# Editing a minibinder against a bacterial phosphoribosyltransferase

Target, a bacterial phosphoribosyltransferase (possibly one domain of it): MPAPAIPHRFPDRRAAGRALAWALSHYADRPNLQVLALPRGGVPVAYEVAQALAAPLDVLLVRKLGVPGQVELAMGAIAEQGARVLNDDIIAELGIPSRVIDEITELEQAEIARRARAYRGQRPPPELRDKTVIIVDDGLATGATMHAAVNCVRLQQPRWITVAVPVA

Starting minibinder, 75 residues: EPYRRWREDERIDIVIAASRGKARRRDKAEKELRELLELLADYADLNPAERERLLREFLKFAEKGKPVRIRVPIR

This is the structural model for those sequences.
Amino acid sequence: MPAPAIPHRFPDRRAAGRALAWALSHYADRPNLQVLALPRGGVPVAYEVAQALAAPLDVLLVRKLGVPGQVELAMGAIAEQGARVLNDDIIAELGIPSRVIDEITELEQAEIARRARAYRGQRPPPELRDKTVIIVDDGLATGATMHAAVNCVRLQQPRWITVAVPVA
Amino acid sequence: EPYRRWREDERIDIVIAASRGKARRRDKAEKELRELLELLADYADLNPAERERLLREFLKFAEKGKPVRIRVPIR
Repeated sequence: MPAPAIPHRFPDRRAAGRALAWALSHYADRPNLQVLALPRGGVPVAYEVAQALAAPLDVLLVRKLGVPGQVELAMGAIAEQGARVLNDDIIAELGIPSRVIDEITELEQAEIARRARAYRGQRPPPELRDKTVIIVDDGLATGATMHAAVNCVRLQQPRWITVAVPVA
Repeated sequence: EPYRRWREDERIDIVIAASRGKARRRDKAEKELRELLELLADYADLNPAERERLLREFLKFAEKGKPVRIRVPIR
């Protein structure tokens, strides 16, 4: 089946993306750029950024690791290529066994793999080491997803991370 | 430092493109930016006074539709 229809507000996201691309224009001469979109809403924004900077675009697939029984509370996050960050304070406070953390990690890794195939098919994820990475979302809502994304990207040792969002 | 790839002076940039908007939209954006800065402060050198200064700068520049660029040092 083809990809689902995009909501009518995506043209507003592209206009927001063009404004964000203007704000990022000083990156145009930087070598080794990589633009990463936080799906789904960040994709049209990041497309405009990547096009304006003549930079490769990919998705950043991040999943939060939820505390069992407390859906809003995250004990960590994972991304592709084995990236995992844990919140040691929450884990210690709640006494979460490492076996439970590993089980939840495996479930979320399987979901990341399914999403990676949907977005990229057989293409490998981008190499982030030593890159200038620009992580793009469509707004500041929650911030927790962006924080998790930054933590996971840091593990891949980029040269530089820029968090880029439009705000209405 | 043994084999860290990030240097101590490396930073995270936050770049925000704001539309010219009504005050109530700015109140929501201010709250959300405050939350992001608090989450990032755990590995950055941002005390509460610096966060407040950056928030005021955001409001000033966003009112005029100008980009806000925030650099968050990494510890």

The site centres on an exposed β-strand edge of the target, running from W160 to V167. The binder's first strand pairs with it through backbone hydrogen bonds from D13, V15 and A17, and its loop residue S19 continues the pairing. On one side, binder V15 and A17 meet the target helix bearing A19, L20, A23 and L24. On the other, the binder's second helix sets E32, L36 and L39 against target L140, G143, M146 and H147.

All structures and binding effects described here are computed, not measured.

## 1. Mutant E10→R

E10→R, in the binder's first helix, greatly improves predicted binding and is carried forward. The glutamate only grazes target P158 and R159, and the arginine has no lasting contact at all. The differences lie elsewhere: binder Y3 now meets target R159, while binder W6 leaves target R154 and I161 for R30 and W160. Reversing the charge may let the helix settle differently, but no direct interaction of the arginine explains the gain.

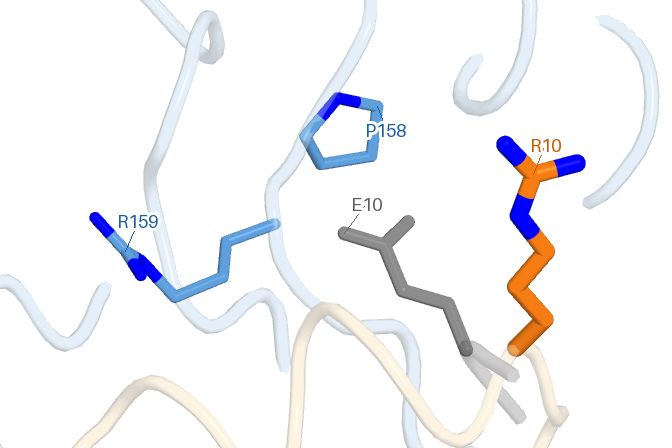
E10→R near target P158 and R159, with the old side chain in gray, the new one in orange and target residues in blue. Here and below, any dashes link polar atoms that lie close in one sampled model; some don't hold up in repeat predictions, and the text doesn't count them.

## 2. Mutant E32→L

With E32→L in the second helix, the mutant ranks far lower than the best design so far and is dropped. The glutamate rests against target loop residues L140 and A141, whereas leucine contacts V165 on the target strand. Binder R25 and R69 pick up contacts, but those just gained by Y3 and W6 disappear. Glutamate may suit this spot because its carbon stem can cover the loop while its charged tip stays in water.

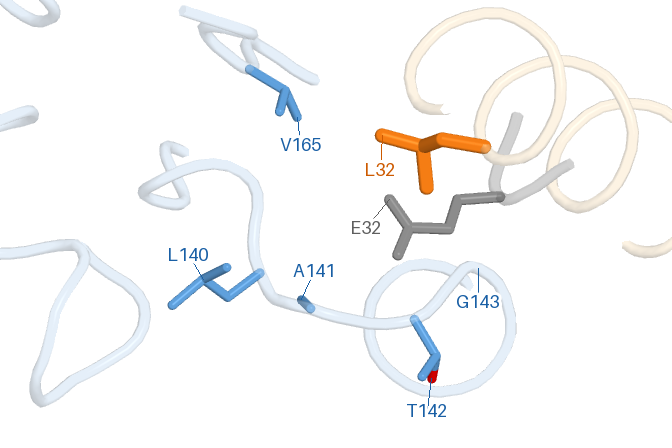
E32→L with target L140, A141, T142, G143 and V165.

## 3. Mutant R11→Y, Y43→N

Computed binding goes up with R11→Y and Y43→N, and both are kept. On the binder's first strand, tyrosine lies against target W160 as arginine did, offering an aromatic partner for the indole. At loop position 43, asparagine gives up the old tyrosine's hydrogen bond to target N151 and its contact with R154. Binder I74 and R75 engage target R154 instead, and binder R71 reaches W160. Either the aromatic pairing or the newly engaged tail could help, and the two edits cannot be credited separately.

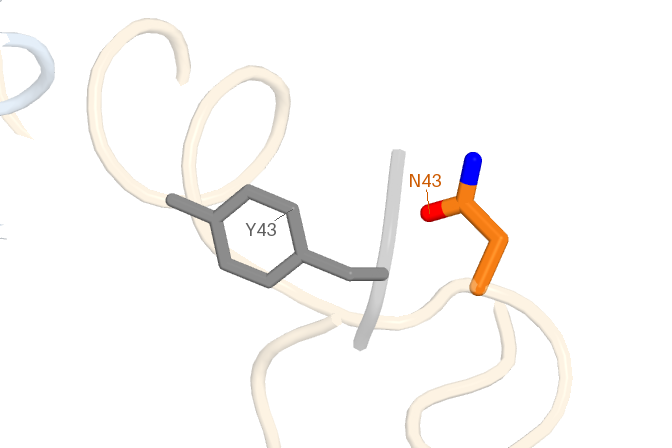
Y43→N, with the old binder overlaid on the new pose and no target residue near enough to draw.

## 4. Mutant L39→I, I74→L

Combining L39→I with I74→L sharply reduces predicted binding, so neither is kept. In the second helix, L39 touches target G143 and H147, and its backbone hydrogen-bonds to H147. Isoleucine retains only the packing against H147, and binder R25, A29 and L36 lose contacts along the same helix. Tail position 74 meets target R154 with either side chain. A β-branched residue may seat the helix less well, though this pair cannot show which edit does the damage.

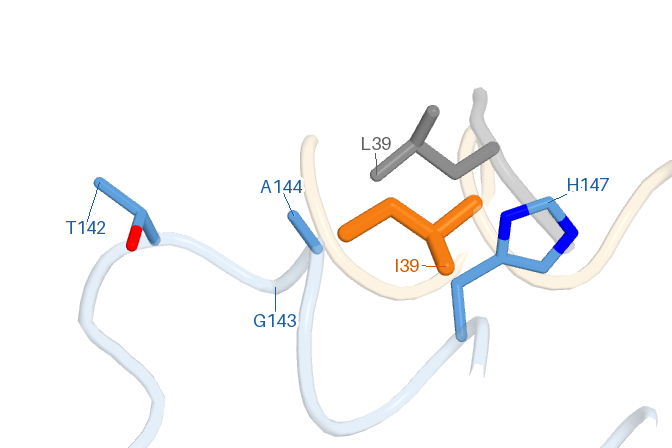
L39→I beside target T142, G143, A144 and H147.

## 5. Mutant I74→L

On its own, I74→L ranks far lower and is discarded. Leucine still lies against target R154, and the only contact lost is between binder L36 and target G143, which hardly explains so large a drop. This edit could be enough to account for mutant 4, leaving the effect of L39→I unresolved.

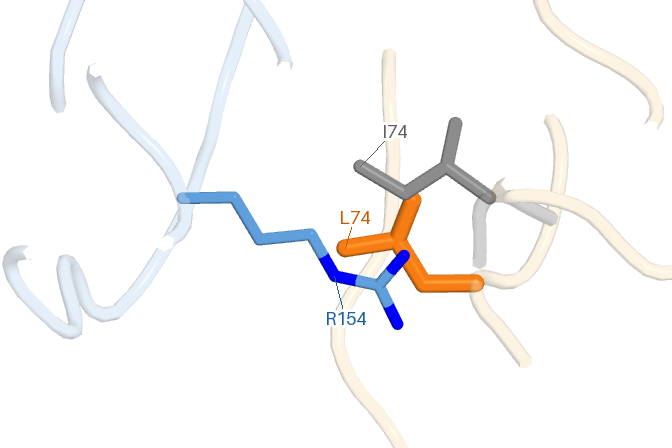
I74→L beside target R154, with the old binder superposed on the new pose.

## 6. Mutant W6→F

W6→F, in the first helix, improves predicted binding and joins the best design so far. Tryptophan leans on target W160, while the smaller phenylalanine makes no persistent contact with the target. Binder Y11 and R71 also touch W160, so a smaller ring might ease crowding there, but the contacts alone do not explain the gain.

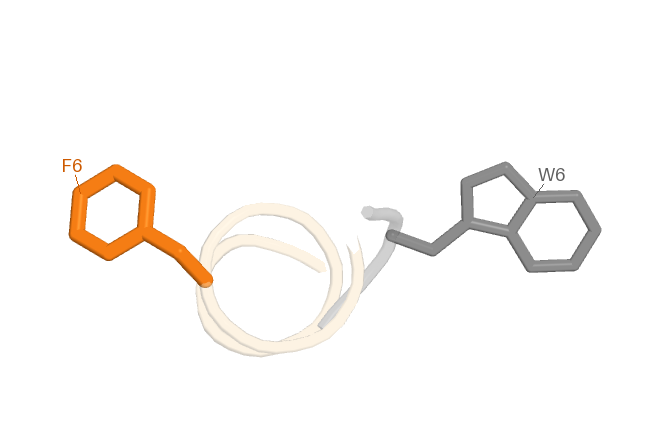
W6→F, with the old binder overlaid on the new pose and no target residue within drawing range.

## 7. Mutant V15→L, L39→I

Computed binding goes down steeply with V15→L and L39→I, and the pair is set aside. Beforehand, V15 sits in the middle of the paired strand against target A23, L24 and T162, and L39 rests on target G143 and H147. The mutant cannot be placed reliably on the target, so its new contacts are unknown. Disturbing the strand and the helix together may be too much, but neither edit is isolated here.

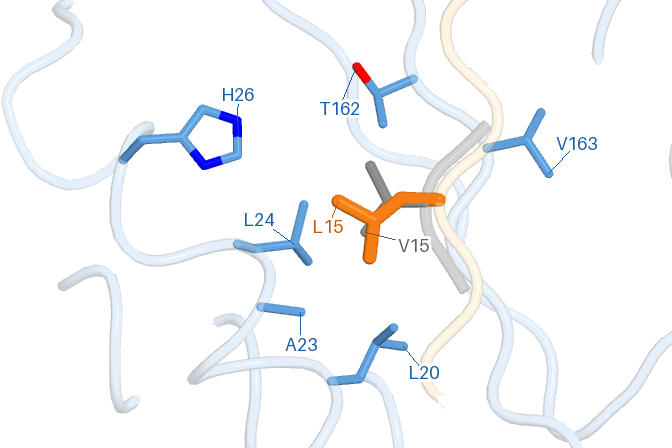
V15→L among target L20, A23, L24, H26, T162 and V163.

## 8. Mutant E1→N

E1→N leaves predicted binding essentially unchanged and is not adopted. Neither residue holds a contact with the target, so the side-chain charge at the binder's N-terminus seems to matter little.

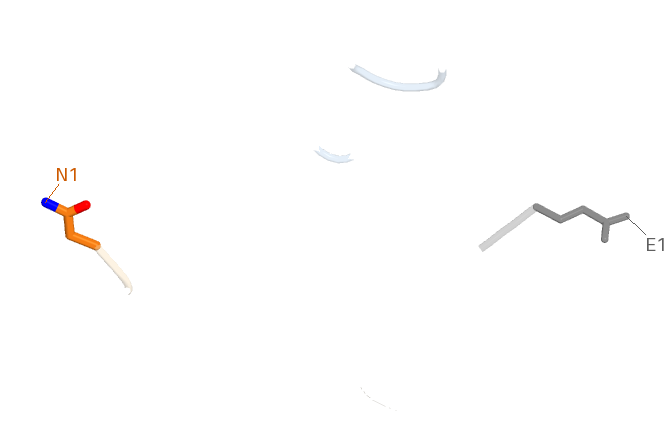
E1→N, with the old binder superposed on the new pose and no target residue close enough to show.

## 9. Mutant V15→L

V15→L alone greatly reduces predicted binding, and valine stays. Leucine preserves the backbone hydrogen bonds to target V163 and V165 and still touches A23 and L24, but it loses T162. Further away, binder S19 loses its hydrogen bond to the backbone of target H8, and binder P67 parts from target W22. Compact, β-branched valine favors strands and probably fits the gap between the target's helix and strand better. This edit could by itself explain the low rank of mutant 7.

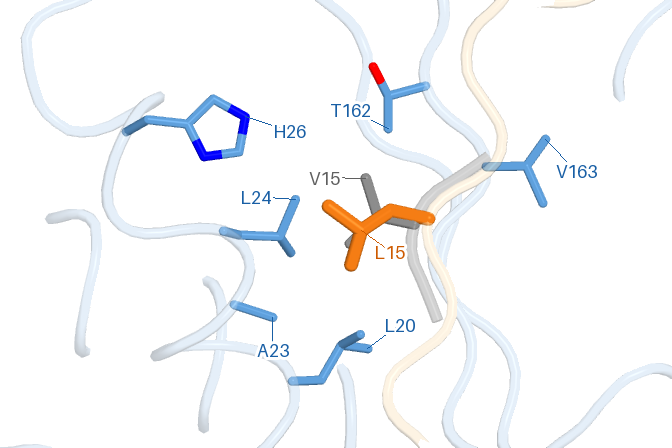
V15→L as a single edit, with target L20, A23, L24, H26, T162 and V163.

## 10. Mutant L36→A

The L36→A mutant ranks far lower and is not kept. Leucine reaches from the second helix to target G143 and M146, whereas alanine touches only L140. Binder G21, R25 and A29 also lose their holds on target H8, A168 and V167, respectively. Glycine leaves a shallow hollow on a helix surface, and a methyl group is probably too small to fill the one at G143.

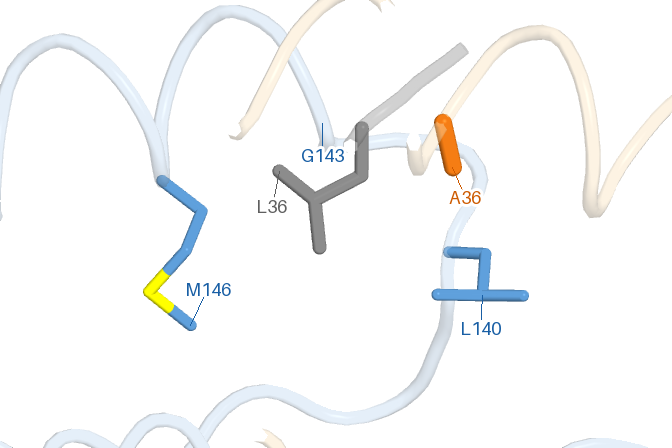
L36→A with target L140, G143 and M146.

## 11. Mutant K31→R

With K31→R, computed binding holds about level, and lysine is retained. Although this position belongs to the second helix, neither side chain engages the target steadily. Exchanging one long, positive residue for another presumably alters little.

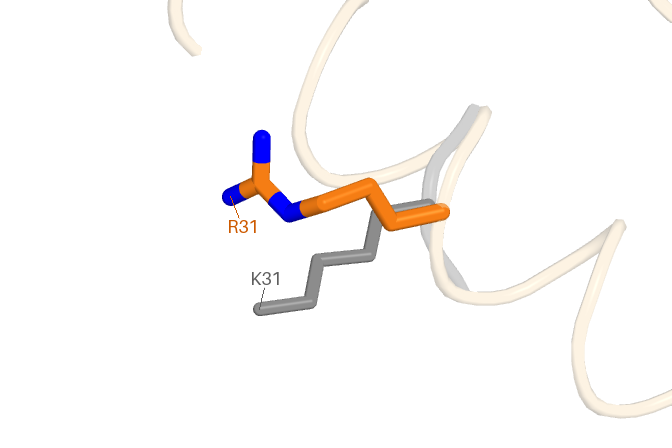
K31→R, with no target residue near enough to appear.

## 12. Mutant D13→E, R24→A

D13→E with R24→A ranks about the same as the best design so far, which stays in place. On the first strand, aspartate hydrogen-bonds to target Y27 and W160. The longer glutamate bonds to H26 and Y27 and no longer touches T162, but it still lies against W160 and keeps the backbone pairing with I161 and V163. Binder position 24 has no stable contact either way. This polar patch appears to accept either acid, although opposing effects of the two edits cannot be excluded.

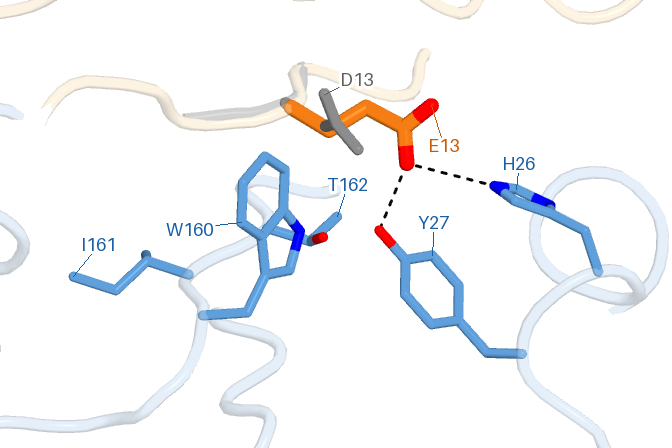
D13→E with target H26, Y27, W160, I161 and T162.

## 13. Mutant A17→M, S19→Y

Predicted binding is strongly reduced by A17→M together with S19→Y, and both are dropped. Methionine keeps alanine's contacts with target A19 and L20 and adds I6 and W22. Tyrosine spreads over target P7, H8, V167 and A168, but lacks serine's hydrogen bonds to the backbones of H8 and V167. Binder V15 also comes away from target A23 and T162. The added bulk, from either edit or both, plausibly pries at the end of the strand pairing, costing more than the new contacts return.

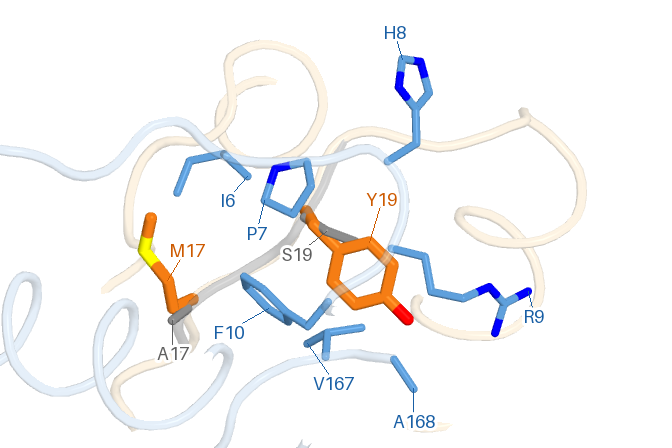
A17→M and S19→Y with target I6 through F10, V167 and A168.

## 14. Mutant E32→L

E32→L, now on a binder carrying F6, Y11 and N43, sends computed binding far down and is rejected. As in mutant 2, leucine trades target L140 and A141 for V165. This time binder E35 and L39 gain contacts, while R75 loses its backbone hydrogen bond to target R154. Since the local switch recurs while the distant changes differ, losing glutamate's fit against the loop is the likelier cause.

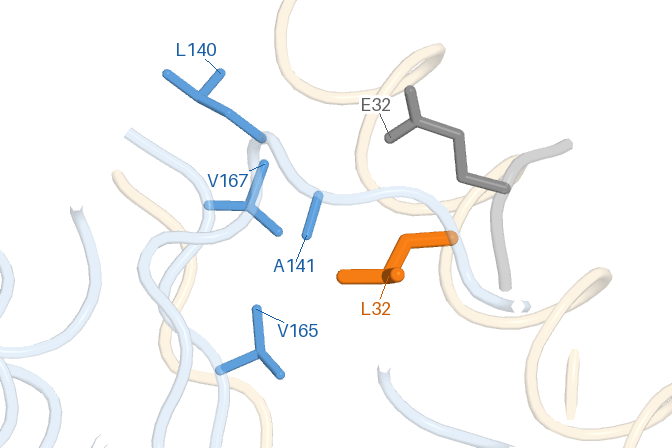
E32→L with target L140, A141, V165 and V167.

## 15. Mutant A29→I

A29→I, in the second helix, ranks far lower, so alanine remains. Both side chains touch target V167, but with isoleucine, binder R20 and G21 lose their backbone hydrogen bonds to target P7 and H8. The larger, branched residue may push the helix outward and drag the preceding loop with it.

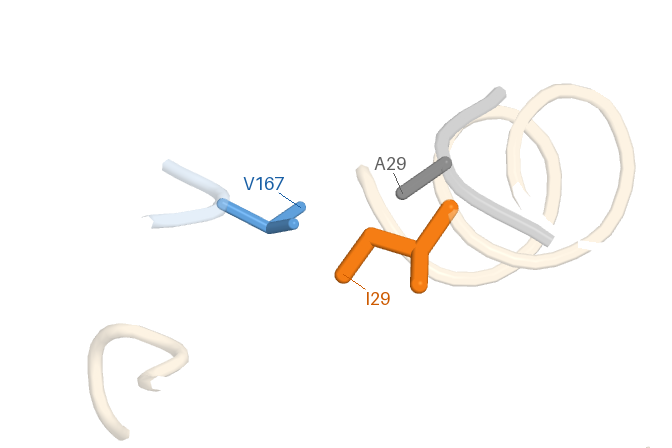
A29→I beside target V167.

## The best design and what the target wants

The best design overall is mutant 6, carrying W6→F, E10→R, R11→Y and Y43→N. It ranks far higher than the starting design, and its interface is predicted with confidence.

Final sequence: EPYRRFREDRYIDIVIAASRGKARRRDKAEKELRELLELLADNADLNPAERERLLREFLKFAEKGKPVRIRVPIR

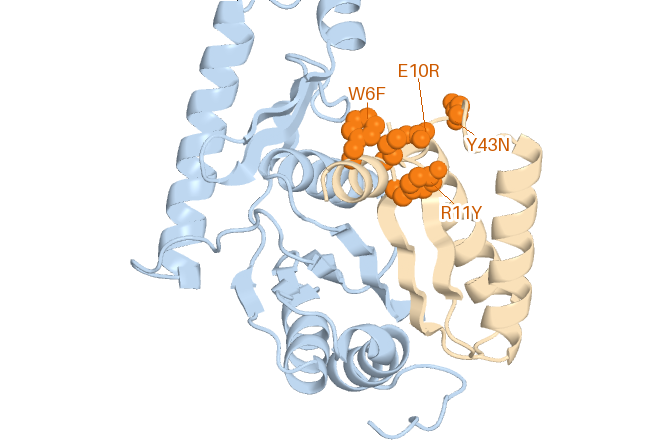
The whole final complex, with the target in pale blue, the binder in pale orange and side chains that differ from the start as orange spheres.

The predictions favor a binder strand that pairs with target I161 to V167 and carries compact side chains: valine at 15 and, judging from a joint edit, alanine at 17 and serine at 19. The following loop adds backbone hydrogen bonds to target P7 and H8. Binder position 13 appears to take either acid opposite target Y27.

In the binder's second helix, they favor small alanine at 29 against target V167, glutamate at 32 against L140 and A141, and leucine at 36 over G143 and M146. Leucine at 39 covers target H147, though its replacement is never tested alone. In the tail, isoleucine is preferred to leucine at 74 beside target R154.

The predicted gains come from the rim of the interface: arginine at binder position 10, phenylalanine at 6, and tyrosine at 11 together with asparagine at 43. The edits at 1 and 31 make little difference. The predictions argue against enlarging 15, 29 or the 17 and 19 pair, shrinking 36, or exchanging the acid at 32 for leucine.